# Reading a nanobody's interface with a Smr/MutS family protein

An aspartate projects from a helix beside an exposed strand edge, offering a hydrogen-bond partner among otherwise nonpolar patches. It marks the site studied here on a Smr/MutS family protein from a Chitinophagaceae bacterium. All structures and binding effects below came from computation, not experiment.

Target sequence: MGKIKIDLHDIYNNSRAIESVLQQAFNDAIAKKIKEIEIIPGKGSGQLKKKVQRFLQRPDIKKQYHRIENDAKNFGRLFVYFKF

Starting nanobody: QVQLQESGGGLVQAGGSLRLSCAASGHIFSINAVGWFRQAPGKEREFVGAIRLFDGSTSYADSVKDRFTISRDNAKNTVYLEMNNLKPEDTAVYYCAALTTYVYNVGRPERYDYWGQGTQVTVSS

Predicted structure:
């Protein structure tokens, strides 16, 4: 019963690397039936958030999760929730 | 938390082989990668290689990539570093470490949350 954490701050300007890390974490969450992914924002700009949102809106990704939440208290942290 | 214990270090002649083990216990389901690092006297700790536990993919530092192999035994919760064609410059304390956050670059030691105590490898000429 865990939560997957993803930290993208090292690669905020590299769309392919961001997508690769996000895809790995999603595949692992589904395989392990982990209900929550926390995406930790880096020091980058809103560009990182836009790239993450673009990934989440892919039709093949969107069908995999139940809902998304922003945490206003943690400045742009995104939470993805699954139903299994 | 996670506990890591290295074993298998020792003295070996140049050209020889040695296999290190990294046994994990505790909250091991949280580990997404295991990395091997080494530190020679007077030098900074350097990346040797890592294995991502989701798919078993491996990566290596250029200095070792044709000589070292990382593998795992999921039944024993153990990761191995098989070192072949050892050279005196491979002499170091070898550490295994566990990474619990998904990151792109697994070669950065500051990203690893749990560390073993290290095992000495000495390669004589």
């Amino acid at each position: 019963m865990g939560k997957i954490k993803i930290d993208l701050h090292d690669i905020y300007n590299n769309s392919r690397a961001i997508e690769s890390v996000l895809q790995q974490a999603f595949n692992d969450a589904i395989a392990k039936k982990i209900k929550e992914i926390e995406i930790i924002p880096g020091k980058g700009s809103g560009q990182l958030k836009k790239k993450v949102q673009r990934f989440l809106q892919r039709p093949d990704i969107k069908k995999q999760y139940h809902r998304i939440e922003n945490d206003a208290k943690n400045f742009g942290r995104l939470f993805v929730y699954f139903k299994f | 938390q996670v506990q890591l214990q290295e074993s298998g270090g020792g003295l070996v002649q140049a050209g020889g082989s040695l296999r290190l083990s990294c046994a994990a216990s505790g909250h091991i389901f949280s580990i997404n990668a295991v990395g091997w690092f080494r530190q020679a006297p007077g030098k900074e700790r350097e990346f040797v290689g890592a294995i991502r536990l989701f798919d078993g993919s491996t990566s290596y530092a250029d200095s070792v990539k044709d000589r070292f192999t990382i593998s795992r035994d999921n039944a024993k919760n153990t990761v191995y570093l098989e070192m072949n064609n050892l050279k005196p410059e491979d002499t170091a304390v070898y550490y295994c470490a566990a990474l619990t956050t998904y990151v792109y670059n697994v070669g950065r030691p500051e990203r690893y949350d749990y560390w073993g105590q290290g095992t000495q490898v000495t390669v004589s000429s």

Numbering runs sequentially along each chain, without an antibody scheme. The aspartate is target Asp28. The nanobody's CDR3 lay between that helix and the strand spanning Ile4 to Asp7, while CDR2 met the helix and CDR1 sat near target Lys32. Each mutant was made from, and compared with, the current lead, initially the starting design.

## The CDR3 tyrosines and CDR1

The first mutant had leucine in place of Tyr102 and tryptophan in place of Tyr104. Tyr102 had packed against target Ile4, Ile6, Gln24, Ala25 and Asp28, hydrogen-bonded to Asp28, and paired its backbone with Lys5 and Asp7. Tyr104 had covered target Ile11, Ala17 and Val21. Computed binding went down sharply, and no reliable pose emerged. Leucine's lack of a polar group or tryptophan's bulk could have been responsible.

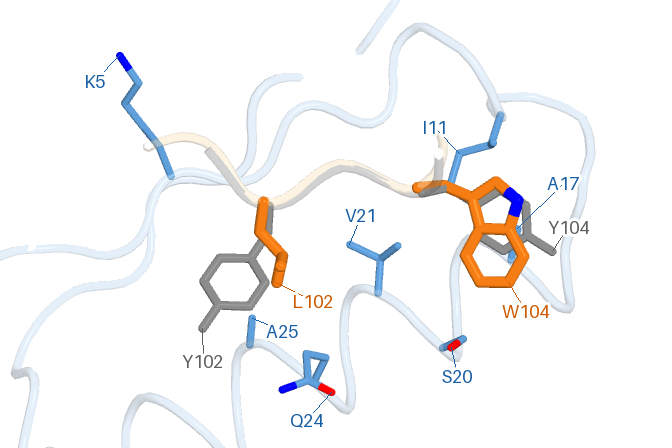
Leucine in place of Tyr102 and tryptophan in place of Tyr104 near target Lys5, Ile11, Val21 and Gln24, with old side chains gray, new ones orange and target residues blue. Only one of the repeated predictions is pictured each time, with dashes for its possible hydrogen bonds; a bond that most other predictions lack is treated as absent in the text.

Next came methionine in place of Val34, a CDR1 residue without lasting target contact. The replacement was predicted to be neutral and was not kept. Methionine also stayed clear of the target.

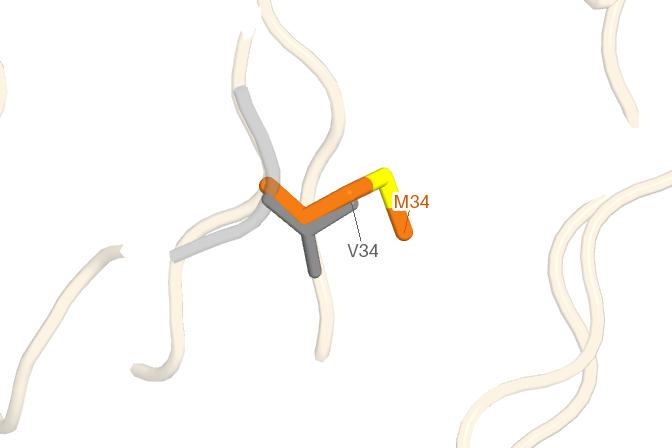
Methionine in place of Val34, with no target residue close enough to draw.

Leucine in place of Phe29 was paired with threonine in place of Ile31. Both old residues had grazed target Lys32, and Phe29 also brushed Met1 and Gly2. The mutant ranked about level, leaving the lead unchanged. Leu29 made a backbone hydrogen bond to target Lys32, while Thr31 remained in marginal contact.

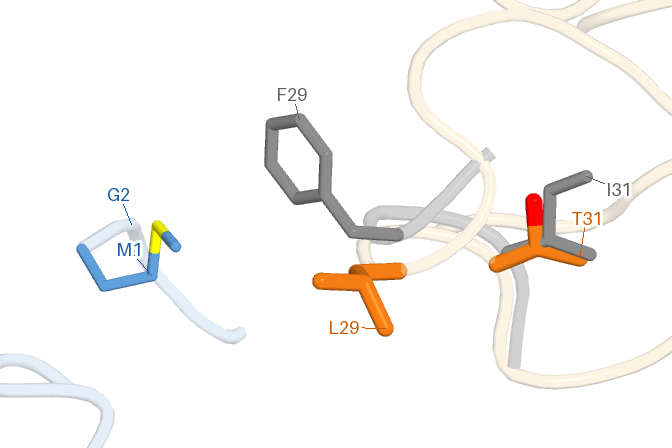
Leucine in place of Phe29 and threonine in place of Ile31, with target Met1 and Gly2.

## The helix face and the strand edge

In CDR2, valine went in place of Phe54, which had rested on target Asn27 and Asp28. This was a far better predicted binder and became the current lead. Valine kept both contacts and added target Gln24, to which binder Arg52 now hydrogen-bonded. The smaller side chain probably let the loop settle closer to the helix.

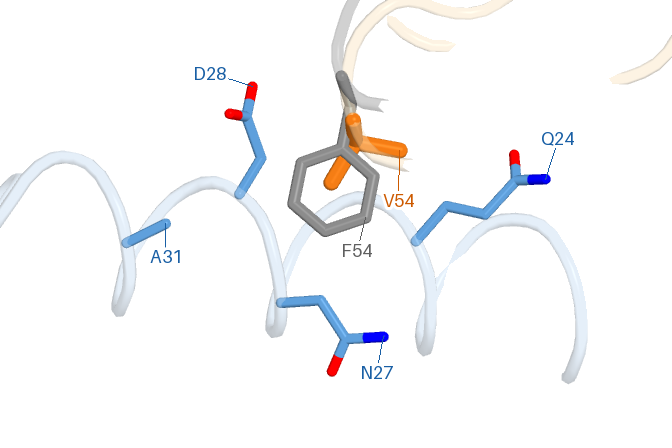
Valine in place of Phe54 beside target Gln24, Asn27, Asp28 and Ala31.

Serine in place of Thr101 altered a residue lying along target Lys5, Ile6 and Asp7. The replacement was computed to be strongly unfavorable. Serine only skimmed Lys5 and Asp7. Threonine's extra methyl likely supplied packing, and its branching may have favored the extended backbone needed beside a strand.

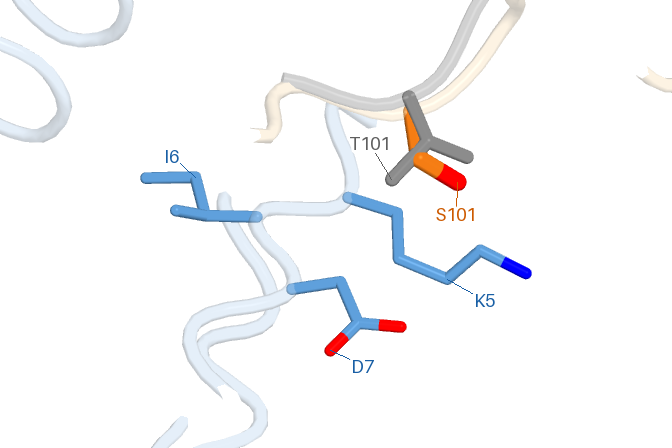
Serine in place of Thr101 along target Lys5, Ile6 and Asp7.

With leucine in place of His27, a CDR1 residue that had no persistent target contact, computed binding hardly moved. Leucine found no steady partner either and was dropped.

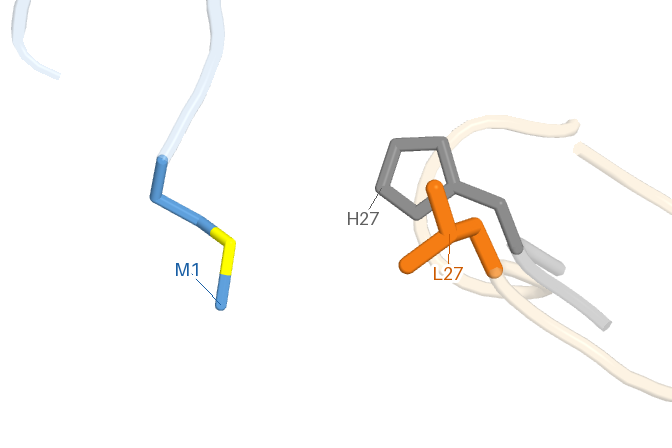
Leucine in place of His27 near target Met1.

## Between strand and helix

One mutant combined serine in place of Phe29 with histidine in place of Tyr102. In the current lead, Phe29 packed on target Met1 and Lys32, with a backbone hydrogen bond to the latter, and Tyr102 still bridged strand and helix. The pair was predicted to be neutral and was not adopted. Ser29 kept the backbone bond but lost the packing. His102 preserved tyrosine's hydrogen bonds and all its packing except that on target Ile4, and binder Asp55 gained a hydrogen bond to target Gln24. Histidine thus appeared to be a workable smaller polar ring.

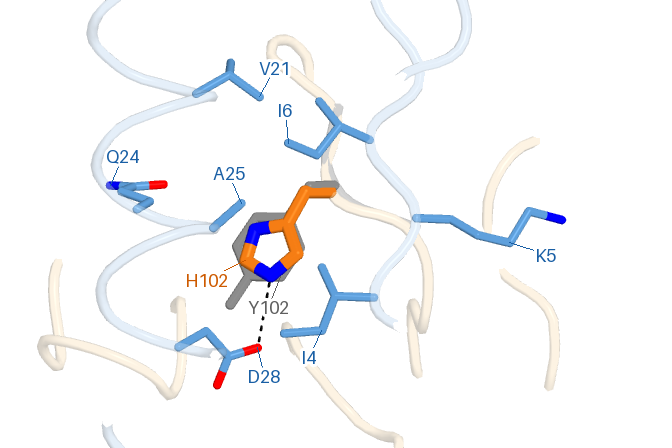
Histidine in place of Tyr102 among target Ile4, Ile6, Gln24, Ala25 and Asp28.

Glycine in place of Tyr102 removed the side chain that had reached from target Ile6 to Asp28. The mutant ranked far lower, and the model could not place it with confidence. Glycine can still make backbone hydrogen bonds, so the missing ring, perhaps along with added flexibility, was the likely cause.

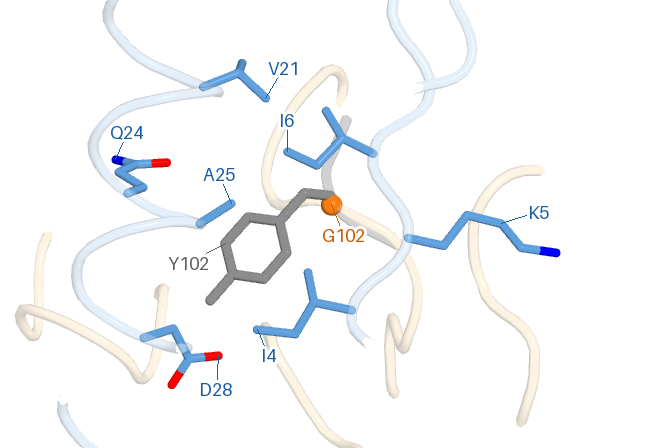
Glycine in place of Tyr102, laid onto the earlier pose near target Ile6, Gln24 and Asp28.

Methionine in place of the noncontacting Val34 then returned, together with histidine in place of the bridging Tyr102. Computed binding went up, and both replacements entered the current lead. His102 again held the strand pairing and the bond to target Asp28, while Met34 stayed off the target. Binder Arg111 gained packing on target Asp7, and Val54 lost its contact with Gln24. Neither replacement had been tested alone on this lead, so the credit could not be assigned.

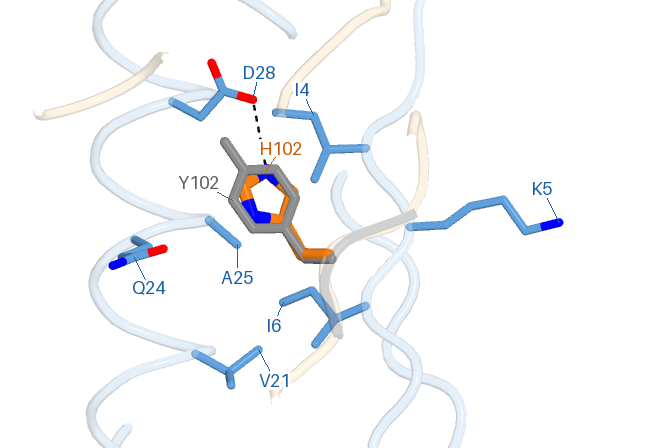
Histidine in place of Tyr102 between target Ile6 and the helix residues Gln24, Ala25 and Asp28.

## The charged margins

Isoleucine in place of Asn105 came with aspartate in place of Arg111. Asn105 had only brushed target Asp10, whereas Arg111 packed against target Asp7 and formed a salt bridge with it. The combination was predicted to be highly deleterious and gave no dependable pose. Setting one carboxylate against another was the obvious suspect, although the isoleucine may have contributed.

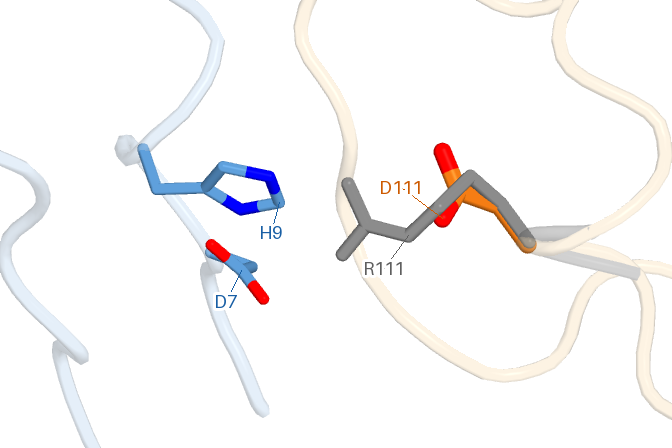
Aspartate in place of Arg111, laid onto the earlier pose near target Asp7 and His9.

Lysine in place of binder Asn32 changed a residue that had lightly touched target Asp28. The result was a poorer predicted binder. The lysine formed a salt bridge with Asp28 but also approached the target's own Lys32, and that repulsion may have outweighed the gain. Binder Arg111 meanwhile traded its packing on target Asp7 for a hydrogen bond to His9.

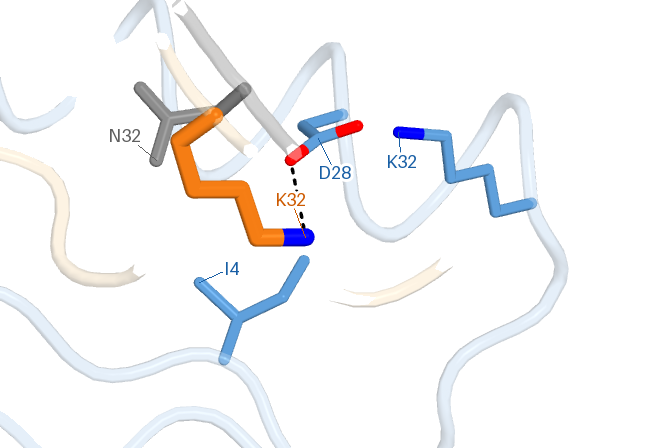
Lysine in place of binder Asn32 near target Ile4, Asp28 and Lys32.

## CDR1 and the strand edge

Leucine was tried in place of Ser30, which had just reached target Lys32. The replacement was computed to be favorable and joined the current lead. Leucine lightly touched target Lys3, Lys32 and Ile34. It may have covered some nonpolar surface on the isoleucine and the lysine stems, though such faint contacts explained the gain only partly.

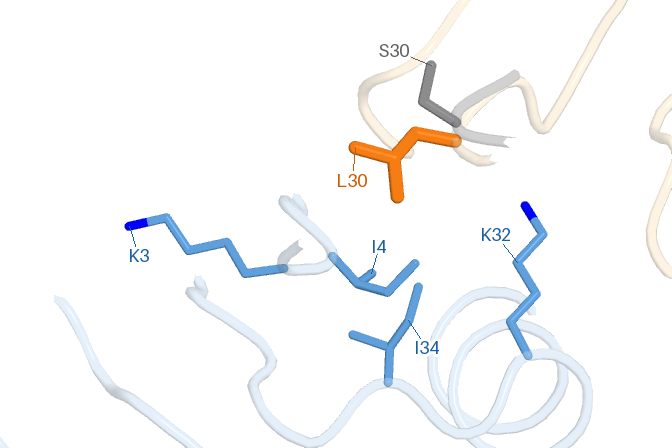
Leucine in place of Ser30 near target Lys3, Ile4, Lys32 and Ile34.

Valine in place of Ile31 was combined with isoleucine in place of Thr101. Ile31 had made a backbone hydrogen bond to target Lys32, and Thr101 had packed on target Lys5, Ile6 and Asp7. The mutant ranked about the same and was set aside. Val31 retained the bond, Ile101 kept Lys5 and Asp7 but not Ile6, and binder Arg52 packed on target Gln24. The threonine hydroxyl therefore seemed dispensable.

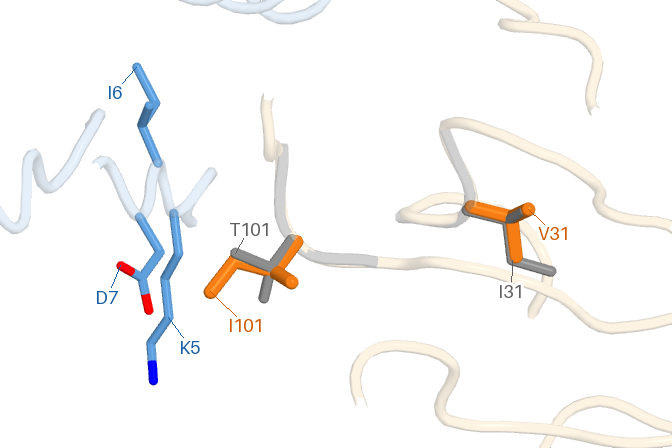
Isoleucine in place of Thr101 and valine in place of Ile31, with target Lys5, Ile6 and Asp7.

The same two positions, with the same original contacts, then received arginine in place of Ile31 and valine in place of Thr101. Computed binding went down steeply. Arg31 kept the backbone bond, and Val101 packed much as isoleucine had. Binder Phe29 lost its packing on target Ile34, although Arg52 and Val54 gained contacts with target Gln24. Arginine near a lysine-rich patch seemed the likelier problem, but it was not tested alone.

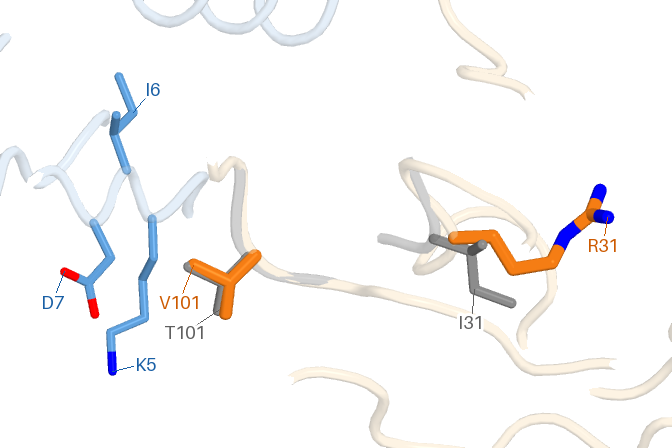
Valine in place of Thr101 and arginine in place of Ile31, with target Lys5, Ile6 and Asp7.

Serine in place of Ile31 changed only the residue whose backbone bonded to target Lys32. This was a much poorer predicted binder. The bond gave way to a glancing contact, and binder Asp55 lost its hydrogen bond to target Gln24, while Arg52 and Val54 engaged that glutamine. Since threonine and valine had been tolerated in double mutants, a beta-branched side chain may have helped shape CDR1.

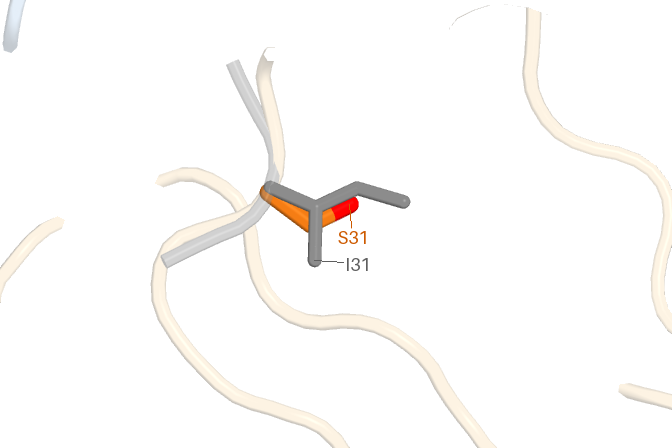
Serine in place of Ile31, with no target residue near enough to show.

## CDR2 and the outer CDR3 contacts

Asparagine in place of Asp55 removed the charge from a residue hydrogen-bonded to target Gln24. It was predicted to be neutral, and the lead stood. Asparagine made only slight contact with Gln24, suggesting that this bond contributed little.

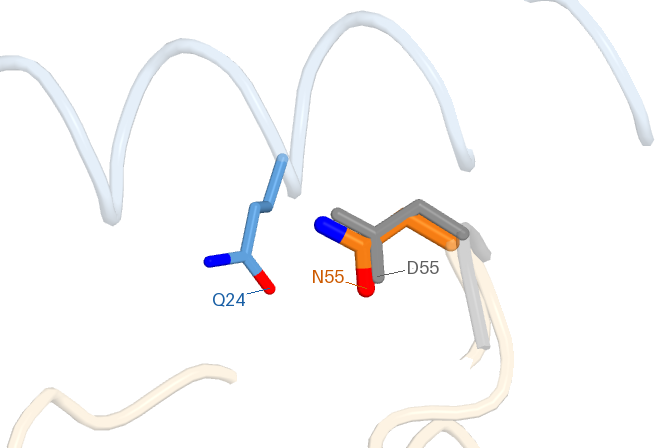
Asparagine in place of Asp55 beside target Gln24.

Isoleucine in place of Arg108 replaced the salt-bridge partner of target Asp10. Computed binding was essentially unchanged, and arginine was retained. Isoleucine merely grazed Asp10. Exposed ion pairs often gain little over contact with water, which may have applied here.

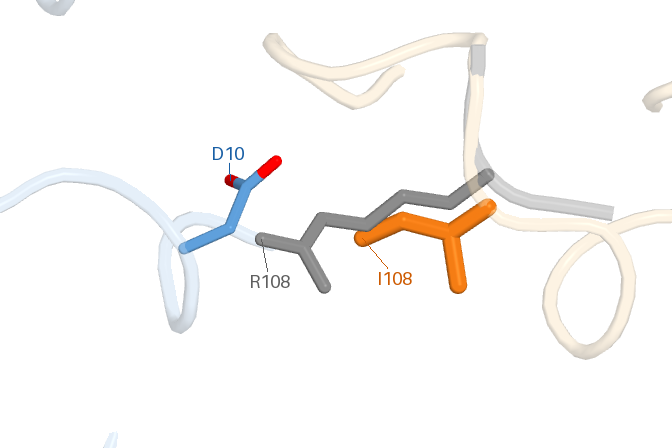
Isoleucine in place of Arg108 near target Asp10.

With isoleucine in place of Val54, which packed on target Asn27 and Asp28, the mutant ranked alongside the lead without displacing it. Isoleucine made the same contacts, so there was apparently room for one more carbon.

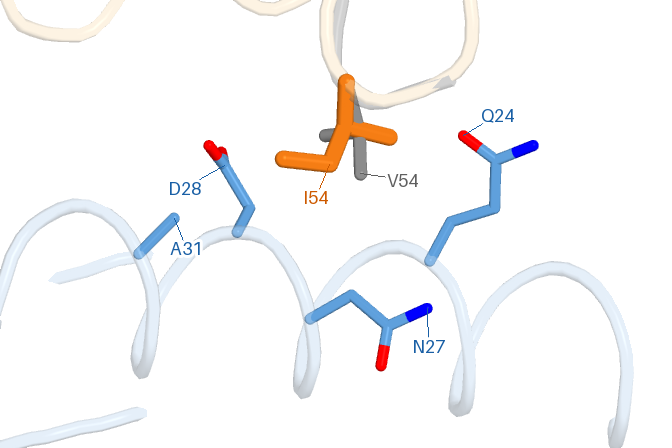
Isoleucine in place of Val54 beside target Gln24, Asn27, Asp28 and Ala31.

Arginine in place of Tyr104 changed the residue covering target Ile11, Ala17 and Val21. The replacement was computed to be very unfavorable. Arginine reached the same three residues, but probably paid heavily for placing a charge on a nonpolar patch.

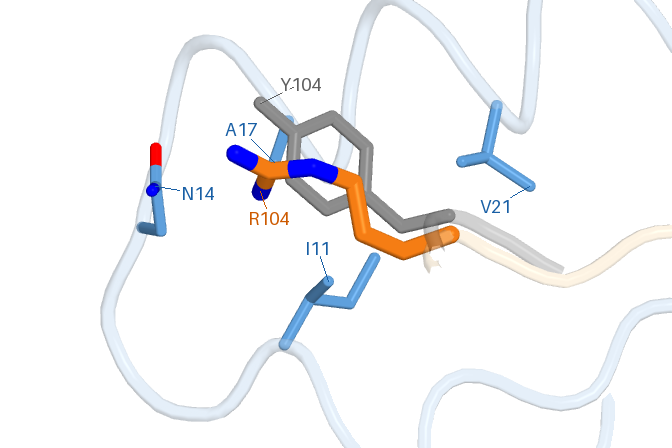
Arginine in place of Tyr104 near target Ile11, Asn14, Ala17 and Val21.

## What the target favors

The best design carried Leu30, Met34, Val54 and His102. It was a far better predicted binder than the start, with a confidently modelled interface.

Final nanobody: QVQLQESGGGLVQAGGSLRLSCAASGHIFLINAMGWFRQAPGKEREFVGAIRLVDGSTSYADSVKDRFTISRDNAKNTVYLEMNNLKPEDTAVYYCAALTTHVYNVGRPERYDYWGQGTQVTVSS

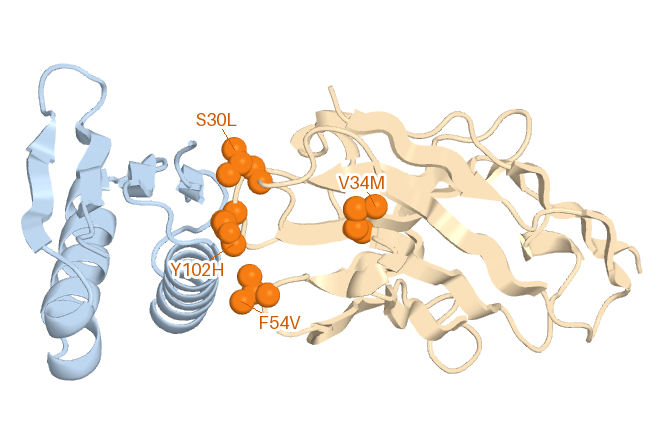
The final complex, with the target pale blue, the binder pale orange and side chains that differ from the start as orange spheres.

The predictions favor a CDR3 that pairs its backbone with the target strand and fills the space beside the helix. Binder position 102 suits a polar ring, histidine or tyrosine, that can hydrogen-bond to target Asp28. Position 101 suits threonine, with isoleucine tolerated in one combination, and position 104 suits tyrosine over the nonpolar patch of target Ile11, Ala17 and Val21. Arg111, which bridged to target Asp7 and Asp10 in the final model, looks worth keeping, while Arg108 and Asp55 appear replaceable.

Around that core, the predictions prefer valine or isoleucine to phenylalanine at binder position 54, leucine at 30, and a beta-branched residue at 31, with the CDR1 backbone bonded to target Lys32. They argue against glycine at 102, serine at 31 or 101, and arginine at 104. Positive charge near target Lys32 and, less certainly, negative charge facing target Asp7 also look best avoided.